Biochemist: What surface of the target does the binder cover?

Structural biologist: The target is a glutamine amidotransferase domain-containing protein from Shewanella. The binder, a nanobody, covers a patch of loops and strands that mixes hydrophobic and polar side chains, with arginines contributed by helices. All the structures and binding outcomes here are computed, and none has been checked by experiment.

Biochemist: These are the starting sequences, each numbered sequentially, with no antibody numbering scheme.

Target: MMPVFVVMQTNLQAYGEVHDTLDNRWAGFFIQAGILPIYLPNNLDVATAMLSSDIARGAIFTGGGEYSLDASDTRSQLERLVMDWSVQHGYPLIGVCRGMQAMLLYKGAQLRPCLGQVCAQQQILFCQQVIKVNSYHQFECINIPAEFEVIGTGDNGMVKAVKGKQLSWLAIMWHPERLMPQRKQDLQLFNQFLTQGAVCKD

Nanobody: QVQLVETGGGLVQPGGSLKLSCAASGSLSLFSSFGWYRQAPGKQRELVATMVSTGETASEDSVKGRFTISRDNAKNTVYLQMNSLKPEDTAVYYCNAIDKYNDEIQYWGQGTQVTVSS

Here is the predicted structure of the unmutated complex.
């Protein structure tokens, strides 16, 4: 199994405590994709030490929660730290939903509110094929930087997936962990991208 | 569990205005977005306006410039201001909110009737 750093969601508790959380469906997805998740806590000092340890050479942003546009929260700062690390070492990074938004904003894209993108099933074009996936987002990414290739689109050309032309970055707007059953093609996409950098290959 | 209760519906003449209210039983900070939907008799429910937690809004083309979504965080209330009402705006209007941490969880009100009668 391949070790991969995974950035967790934060959850505010009733008395103001902040907990690191993750949807349990990710564990099932990781094991089937051949991924050993190494969870980064939302603590910048601990995450810095873990990123420096060389125990993993790739990362995943799992999505969930809204992206803060001012990016001042610890989770957003941790995501920036991981993106800097990924760029510095040439290590692969996959972003899901909120994770895609963070990756594209890091490179100068913009977010715009959108309608009708909270649904259990929709058709998108991905790697020249029509696929059925879910959608759980209220913002779309626009003004996609030239260093990305758009590899997935929804209705009216809405961007649903990109890959880096030179960076080992993959970003998707659907939640593969939430599909029942999980798509074999999503499991293969994550594994092949993290091990080989391959996406949209015939 | 979180409850949403709509008020402010009623009968109004064409060209008139109404303001719908959606009172949440908890803080609006628990949600990532708010929406107003409507369903006319014999038609599918449609989203007419949405607001994300950061304050940005979007609206369906047929209501742009006439309907405005807003909120009051101190009152835990979301509003829909409806101006220049037309008979085709006649519908049951539903408030919707999406959970901040699990966007598969949606909350719905029971709806309020808006009738635009000429």
């Amino acid at each position: 199994m391949m070790p991969v750093f995974v950035v967790m969601q934060t959850n505010l508790q009733a008395y103001g405590e902040v907990h690191d959380t993750l949807d349990n469906r990710w564990a099932g997805f990781f094991i089937q994709a051949g991924i050993l998740p190494i969870y980064l806590p939302n603590n910048l000092d601990v995450a810095t030490a873990m990123l420096s340890s060389d125990i993993a050479r790739g990362a995943i942003f799992t999505g969930g929660g809204e992206y803060s546009l001012d990016a001042s929260d610890t989770r957003s700062q941790l995501e920036r730290l991981v993106m800097d690390w990924s760029v510095q070492h040439g290590y692969p990074l996959i972003g899901v939903c909120r994770g895609m938004q963070a990756m594209l904003l890091y490179k100068g894209a913009q977010l715009r509110p959108c309608l009708g993108q909270v649904c259990a099933q929709q058709q998108i074009l991905f790697c020249q094929q029509v696929i059925k996936v879910n959608s759980y987002h209220q913002f779309e990414c626009i003004n996609i930087p030239a260093e990305f290739e758009v590899i997935g689109t929804g209705d009216n050309g809405m961007v649903k997936a990109v890959k880096g032309k030179q960076l080992s970055w993959l970003a998707i707007m659907w939640h593969p962990e939430r599909l029942m059953p999980q798509r074999k093609q999503d499991l293969q996409l994550f594994n092949q991208f993290l091990t080989q950098g391959a996406v949209c290959k015939d | 569990q979180v409850q949403l209760v709509e008020t402010g519906g009623g009968l109004v003449q064409p060209g008139g205005s109404l303001k719908l209210s959606c009172a949440a039983s908890g803080s609006l900070s628990l949600f990532s977005s708010f929406g107003w939907y409507r369903q006319a008799p014999g038609k599918q429910r449609e989203l007419v306006a949405t607001m994300v937690s950061t304050g940005e809004t979007a609206s369906e083309d047929s209501v742009k410039g006439r309907f405005t979504i807003s909120r009051d965080n101190a009152k835990n209330t979301v509003y829909l201001q409806m101006n220049s009402l037309k008979p085709e705006d006649t519908a049951v209007y539903y408030c919707n909110a999406i959970d901040k941490y699990n966007d598969e969880i949606q909350y719905w009100g029971q709806g309020t009737q808006v009738t635009v009668s000429s």

How do they fit together?

Structural biologist: The binder's CDR2 lies over the target's Pro113, Leu115 and Phe139, and CDR1 meets its Glu66 and Gln138. CDR3 reaches the target's Val118, Tyr136 and the stretch from Gln9 to Leu12, and forms salt bridges with its Arg25 and Arg178.

Biochemist: Every substitution is in the binder, made on the best design so far. By your best estimate, does Ala58Pro strengthen, weaken or preserve binding?

Structural biologist: It strengthens it greatly, by this estimate, and is carried forward. In CDR2, alanine rests against the target's Leu115, while proline also reaches Pro113. Its ring probably fits this hydrophobic patch better and may stiffen the backbone. Nearby, the binder's Ser53 gains a backbone hydrogen bond to the target's Gln138 and Thr54 meets Phe139, although some CDR1 and CDR3 contacts go.

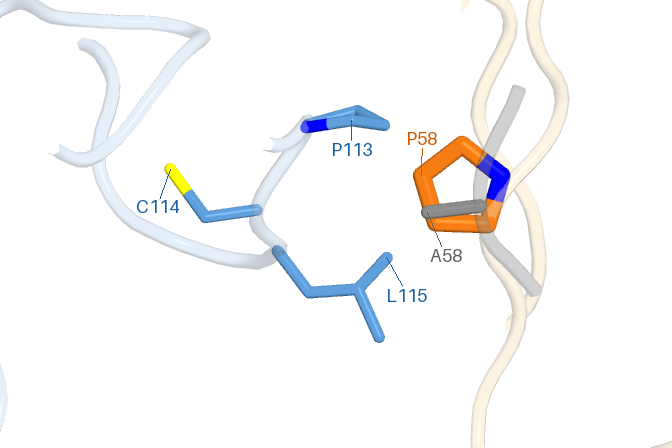
Ala58Pro beside the target's Pro113, Cys114 and Leu115, with the old side chain gray, the new one orange and target residues blue. Throughout, dashed lines are the polar contacts of just the one model drawn; the description keeps to bonds found in a majority of the models.

Biochemist: Does Gln106Lys leave binding intact?

Structural biologist: No, it is predicted to impair binding severely, so glutamine stays. This CDR3 glutamine lies against the target's Cys119, whereas lysine only grazes Val118. The binder's Asp103 also loses its contact with the target's Tyr136. A charged side chain may sit poorly here and disturb the loop.

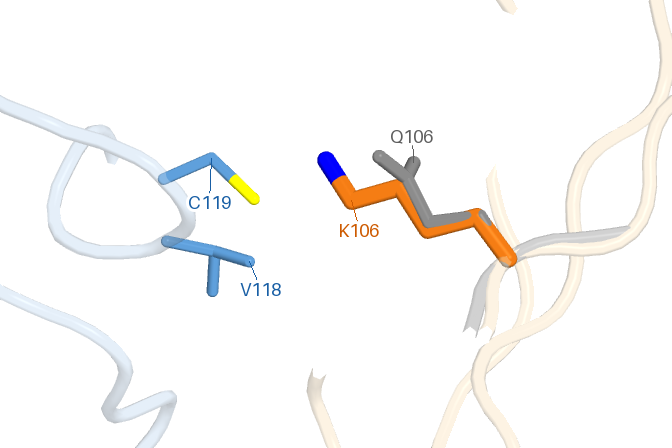
Gln106Lys near the target's Val118 and Cys119, with the old binder laid onto the new pose.

Biochemist: Is the Ser53Lys mutant worse at binding than the best design so far?

Structural biologist: Yes, it is predicted to be worse, and is dropped. This CDR2 serine hydrogen-bonds to the target's Glu66. Lysine keeps the backbone bond to the target's Gln138 but loses the one to Glu66, and no salt bridge replaces it. A well-placed hydroxyl seems more useful than an opposite charge on a long, flexible chain.

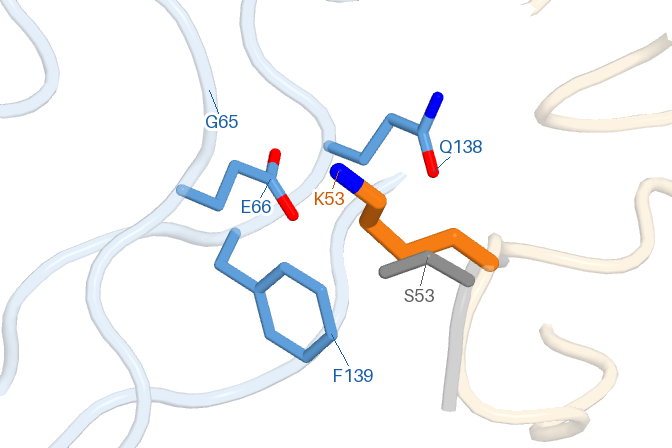
Ser53Lys with the target's Gly65, Glu66, Gln138 and Phe139.

Biochemist: What's the verdict on Pro58His?

Structural biologist: Unfavourable, with much weaker predicted binding, so proline remains. Proline nestles against the target's Pro113 and Leu115, but the histidine mutant cannot be placed reliably, leaving no new contacts to interpret. Plausibly a larger, polar ring does not fit where alanine and proline do.

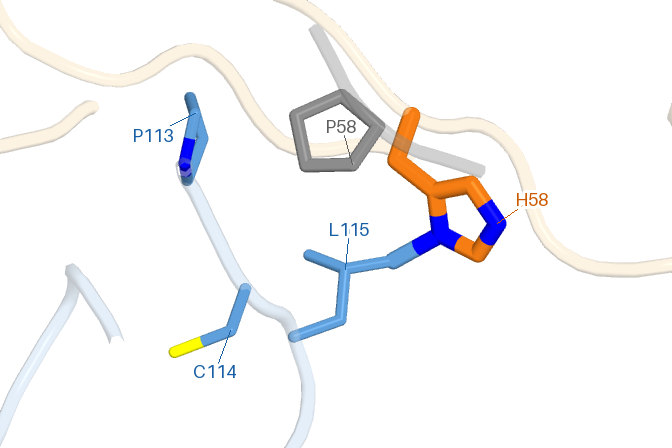
Pro58His near the target's Pro113, Cys114 and Leu115.

Biochemist: How does Val52Tyr affect recognition of the target?

Structural biologist: Recognition suffers badly in the prediction, and valine is kept. Both side chains at this CDR2 position touch the target's Pro113, Gln138 and Phe139, and tyrosine adds a hydrogen bond to the Cys114 backbone. But the binder's Thr50 loses the target's Leu115, and Ser53 loses its backbone bond to Gln138. The bulky ring probably displaces its neighbours, costing more than the new bond returns.

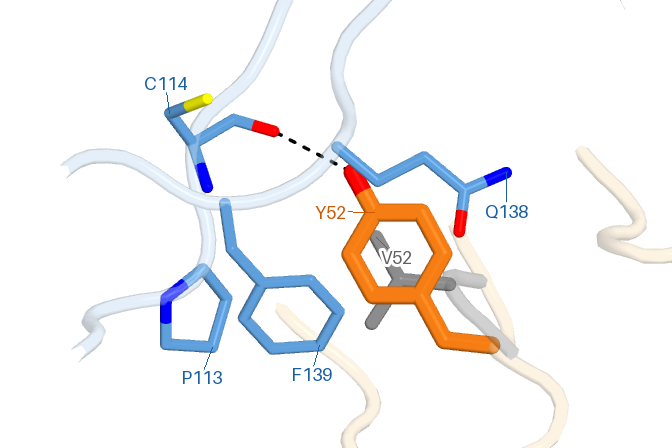
Val52Tyr among the target's Pro113, Cys114, Gln138 and Phe139.

Biochemist: Would you expect Ser32Ala to strengthen, weaken or preserve binding?

Structural biologist: Weaken it, by this estimate, so we keep serine. This CDR1 serine only brushes the target's Gln138, and alanine brushes Gln138 and Glu66. Such faint contacts explain little, though a hydroxyl may suit these polar neighbours better.

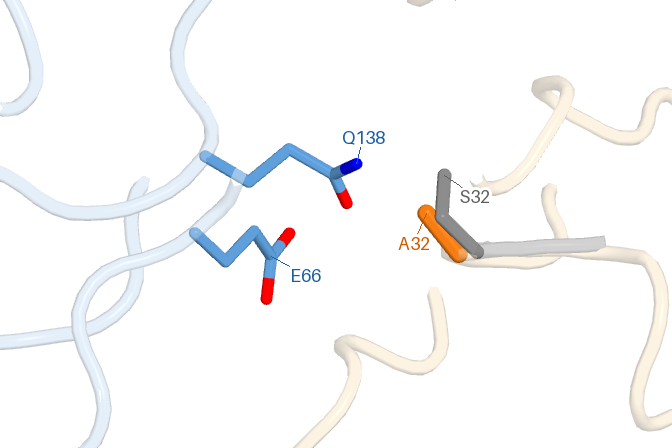
Ser32Ala beside the target's Glu66 and Gln138.

Biochemist: Is binding intact after Asp103Leu?

Structural biologist: Yes, and it is predicted to improve, making this the best design so far. The CDR3 aspartate touches the target's Tyr136 and forms a salt bridge with Arg178. Leucine gives up the bridge but lies against Val118, Tyr136, His137 and Gln138. I infer that filling this partly hydrophobic site is worth more than the charge pair. Elsewhere, the binder's Ser33 gains a hydrogen bond to the target's Gln138, while Val52 and Ser53 lose their contacts with it and framework Leu47 leaves the target's Leu115.

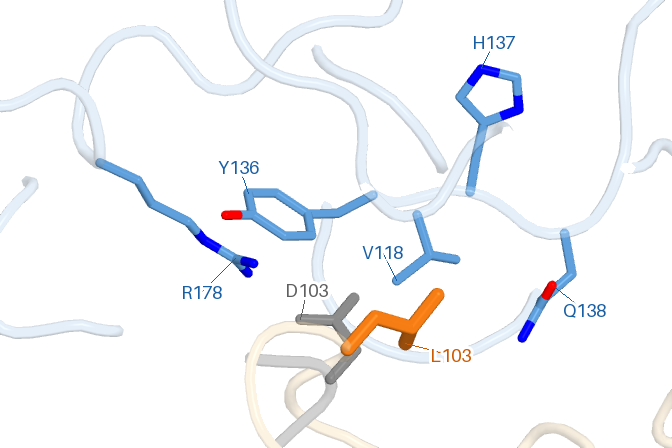
Asp103Leu with the target's Val118, Tyr136, His137, Gln138 and Arg178.

Biochemist: Does Leu103Ser bind worse than that leucine design?

Structural biologist: Yes, it is predicted to be worse, so leucine stays. Serine still touches the target's Tyr136 and hydrogen-bonds to its backbone, but loses Val118, His137 and Gln138. That suggests leucine helps by occupying the site, and that simply removing the negative charge is not enough.

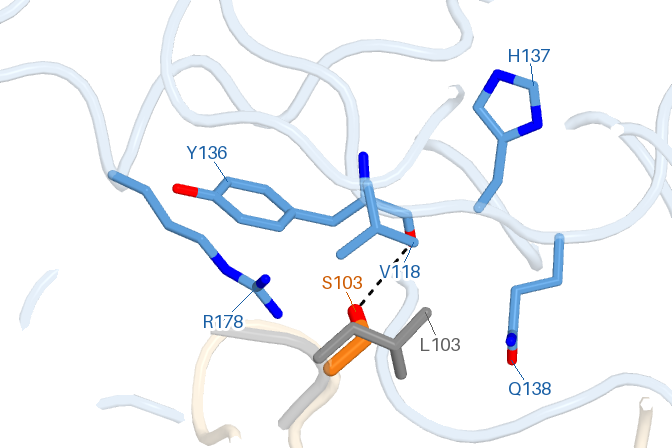
Leu103Ser with the target's Val118, Tyr136, His137, Gln138 and Arg178.

Biochemist: And the verdict on Ser32Gly?

Structural biologist: Unfavourable, with weaker binding expected, and it is set aside. In the best design so far, the binder's Ser32 now hydrogen-bonds to the target's Gln138. Glycine makes no lasting contact and may also loosen CDR1. As with alanine, the missing hydroxyl is a likely cost.

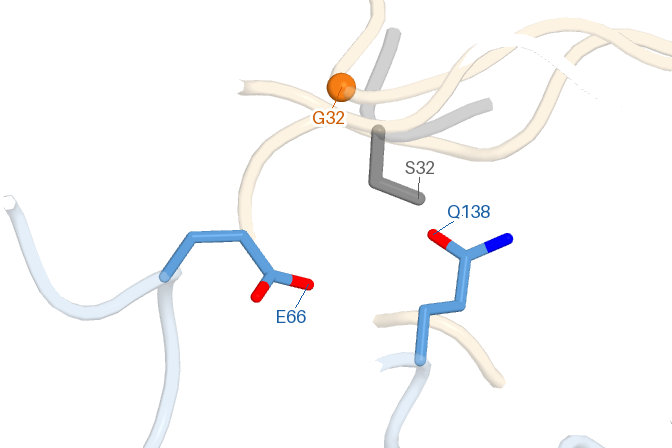
Ser32Gly near the target's Glu66 and Gln138.

Biochemist: What does Ser32Phe do to recognition?

Structural biologist: Predicted recognition suffers greatly, so serine is retained. Phenylalanine cannot make serine's side-chain hydrogen bond to the target's Gln138, and no trustworthy binding arrangement emerges for this mutant. My inference is that it adds crowding to the loss of the hydroxyl.

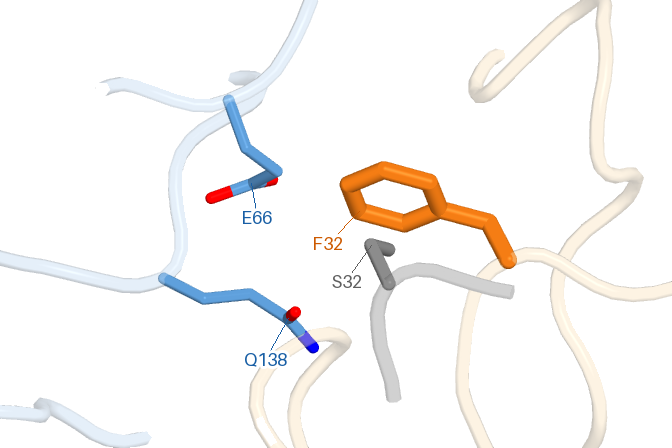
Ser32Phe near the target's Glu66 and Gln138.

Biochemist: What is your estimate for Thr54Leu: stronger, weaker or unchanged?

Structural biologist: Much weaker, by this estimate, and threonine stays. This CDR2 threonine sits against the target's Phe139. Leucine contacts the target's Leu69 instead, and the binder's Glu56 loses its hold on the target's Pro113. The longer side chain appears to draw the loop off its patch, so extra hydrophobicity alone does not help.

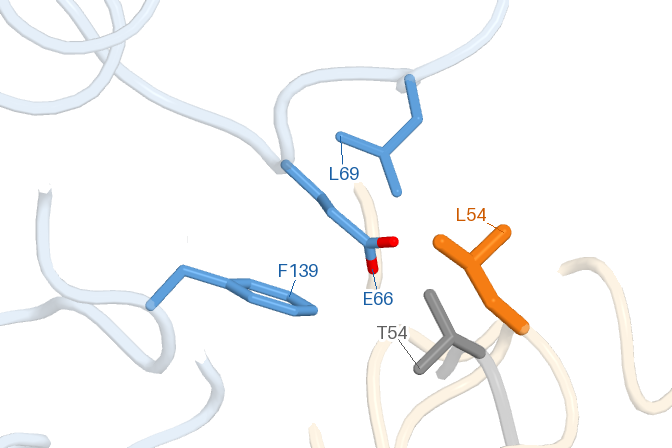
Thr54Leu with the target's Glu66, Leu69 and Phe139.

Biochemist: Does Leu103Glu leave binding intact?

Structural biologist: No, it impairs predicted binding, and leucine is kept. Glutamate restores the salt bridge to the target's Arg178, hydrogen-bonds to the Gly65 backbone and still touches Tyr136. Yet it gives up Val118, His137 and Gln138. Aspartate, serine and glutamate all make polar bonds here and all trail leucine, which points to nonpolar packing as this site's preference.

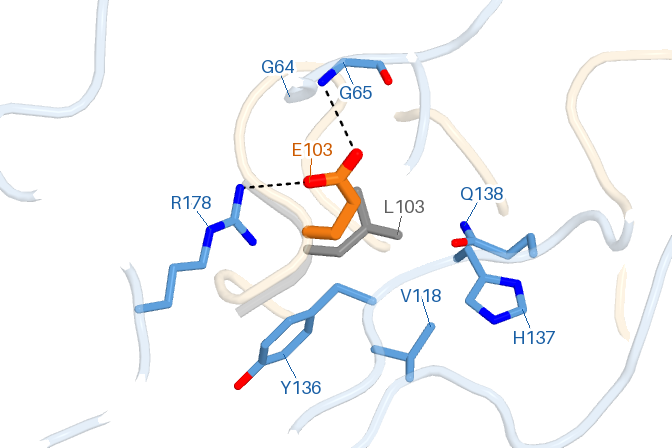
Leu103Glu with the target's Gly65, Val118, Tyr136, His137, Gln138 and Arg178.

Biochemist: Is the Tyr101Gln mutant a worse binder than the best design so far?

Structural biologist: No, it is predicted to be better, and is carried forward. This CDR3 tyrosine lies against the target's Asn11 and hydrogen-bonds to the Leu12 backbone. Glutamine only skims Thr10, Asn11, Gly64 and Gly65. The contacts do not explain the gain, though a slimmer polar side chain might be easier to accommodate.

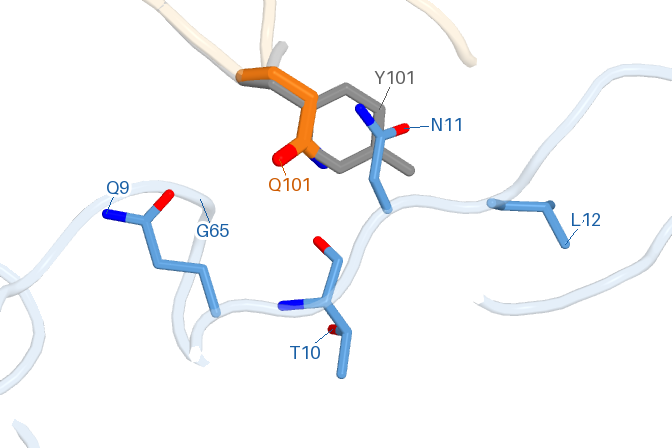
Tyr101Gln near the target's Gln9, Thr10, Asn11, Leu12 and Gly65.

Biochemist: What's the verdict on Thr50Ser?

Structural biologist: Unfavourable, with weaker modelled binding, so threonine remains. Either residue at this CDR2 position makes only slight contact with the target's Leu115. With serine, however, the binder's Pro58 loses the target's Pro113 and Cys114. Threonine's methyl group may therefore act indirectly, keeping the proline seated.

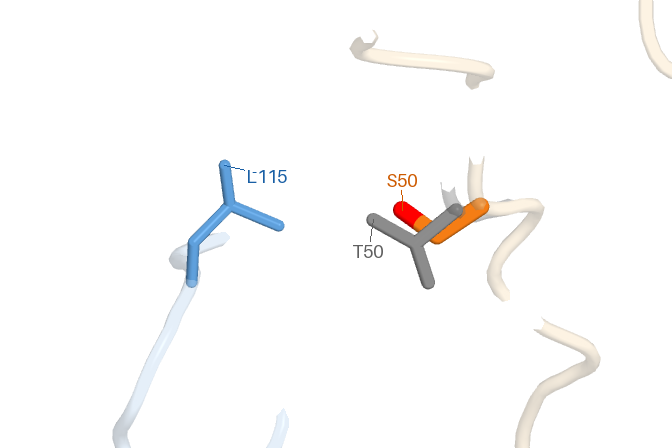
Thr50Ser beside the target's Leu115.

Biochemist: How well does the Ser33Gln mutant recognise the target?

Structural biologist: Recognition suffers heavily in the prediction, and serine stays. This CDR1 serine hydrogen-bonds to the target's Gln138, whereas glutamine merely leans on it. The binder's Ser32 loses its bond to Gln138 too, Pro58 leaves the target's Cys114, and Lys100 leaves its Glu66. Added contacts from the binder's Thr50 and Val52 do not compensate. The longer side chain probably upsets a closely spaced polar fit.

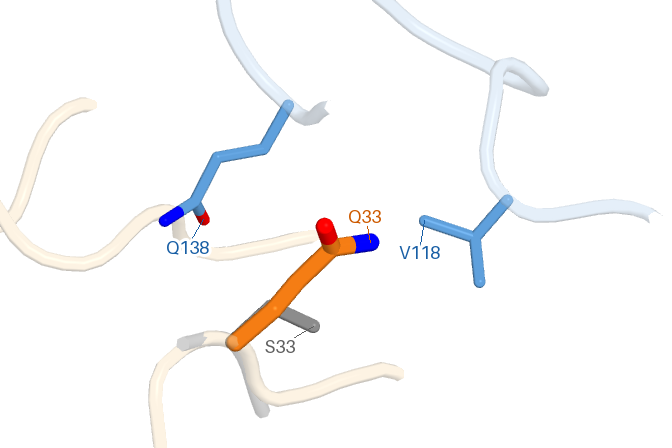
Ser33Gln with the target's Val118 and Gln138.

Biochemist: Which design is best overall?

Structural biologist: The one carrying Ala58Pro + Tyr101Gln + Asp103Leu. It is predicted to bind far better than the start, and its interface is modelled with confidence.

Final nanobody: QVQLVETGGGLVQPGGSLKLSCAASGSLSLFSSFGWYRQAPGKQRELVATMVSTGETPSEDSVKGRFTISRDNAKNTVYLQMNSLKPEDTAVYYCNAIDKQNLEIQYWGQGTQVTVSS

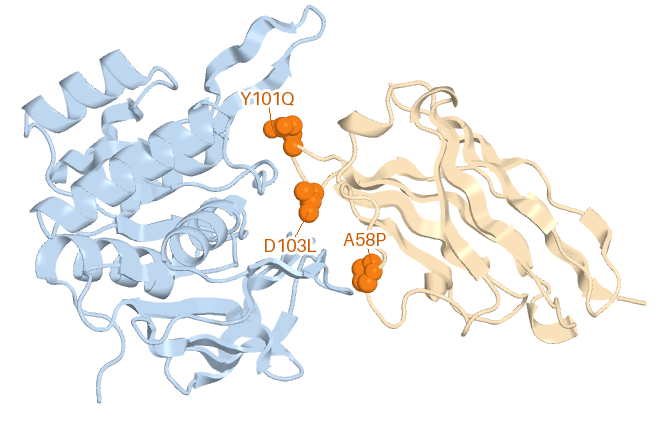
The final complex, with the target pale blue, the binder pale orange and the side chains at Ala58Pro, Tyr101Gln and Asp103Leu as orange spheres.

Biochemist: So what does this target want from a binder?

Structural biologist: The predictions favour compact side chains in CDR2: Pro58 on the target's Pro113, Cys114 and Leu115, Val52 and Thr54 against its Phe139, and Thr50 apparently in support. They favour small hydroxyl groups at the polar sites, with the binder's Ser32 and Ser33 bonding to the target's Gln138, and Ser53 to its Glu66.

In CDR3, they favour leucine at 103 against the target's Val118, Tyr136, His137 and Gln138, glutamine over tyrosine at 101, and glutamine over lysine at 106. The binder's Glu104 forms salt bridges with the target's Arg25 and Arg178 despite the nearby Asp23, Asn102 hydrogen-bonds to Arg178, and Ile98 rests on Val118, though none of these positions is tested by substitution.

The predictions disfavour bulky replacements at binder positions 32, 33, 52, 54 and 58, lysine at 53, trimming Ser32 or Thr50, and trading Leu103's packing for a hydrogen bond or salt bridge.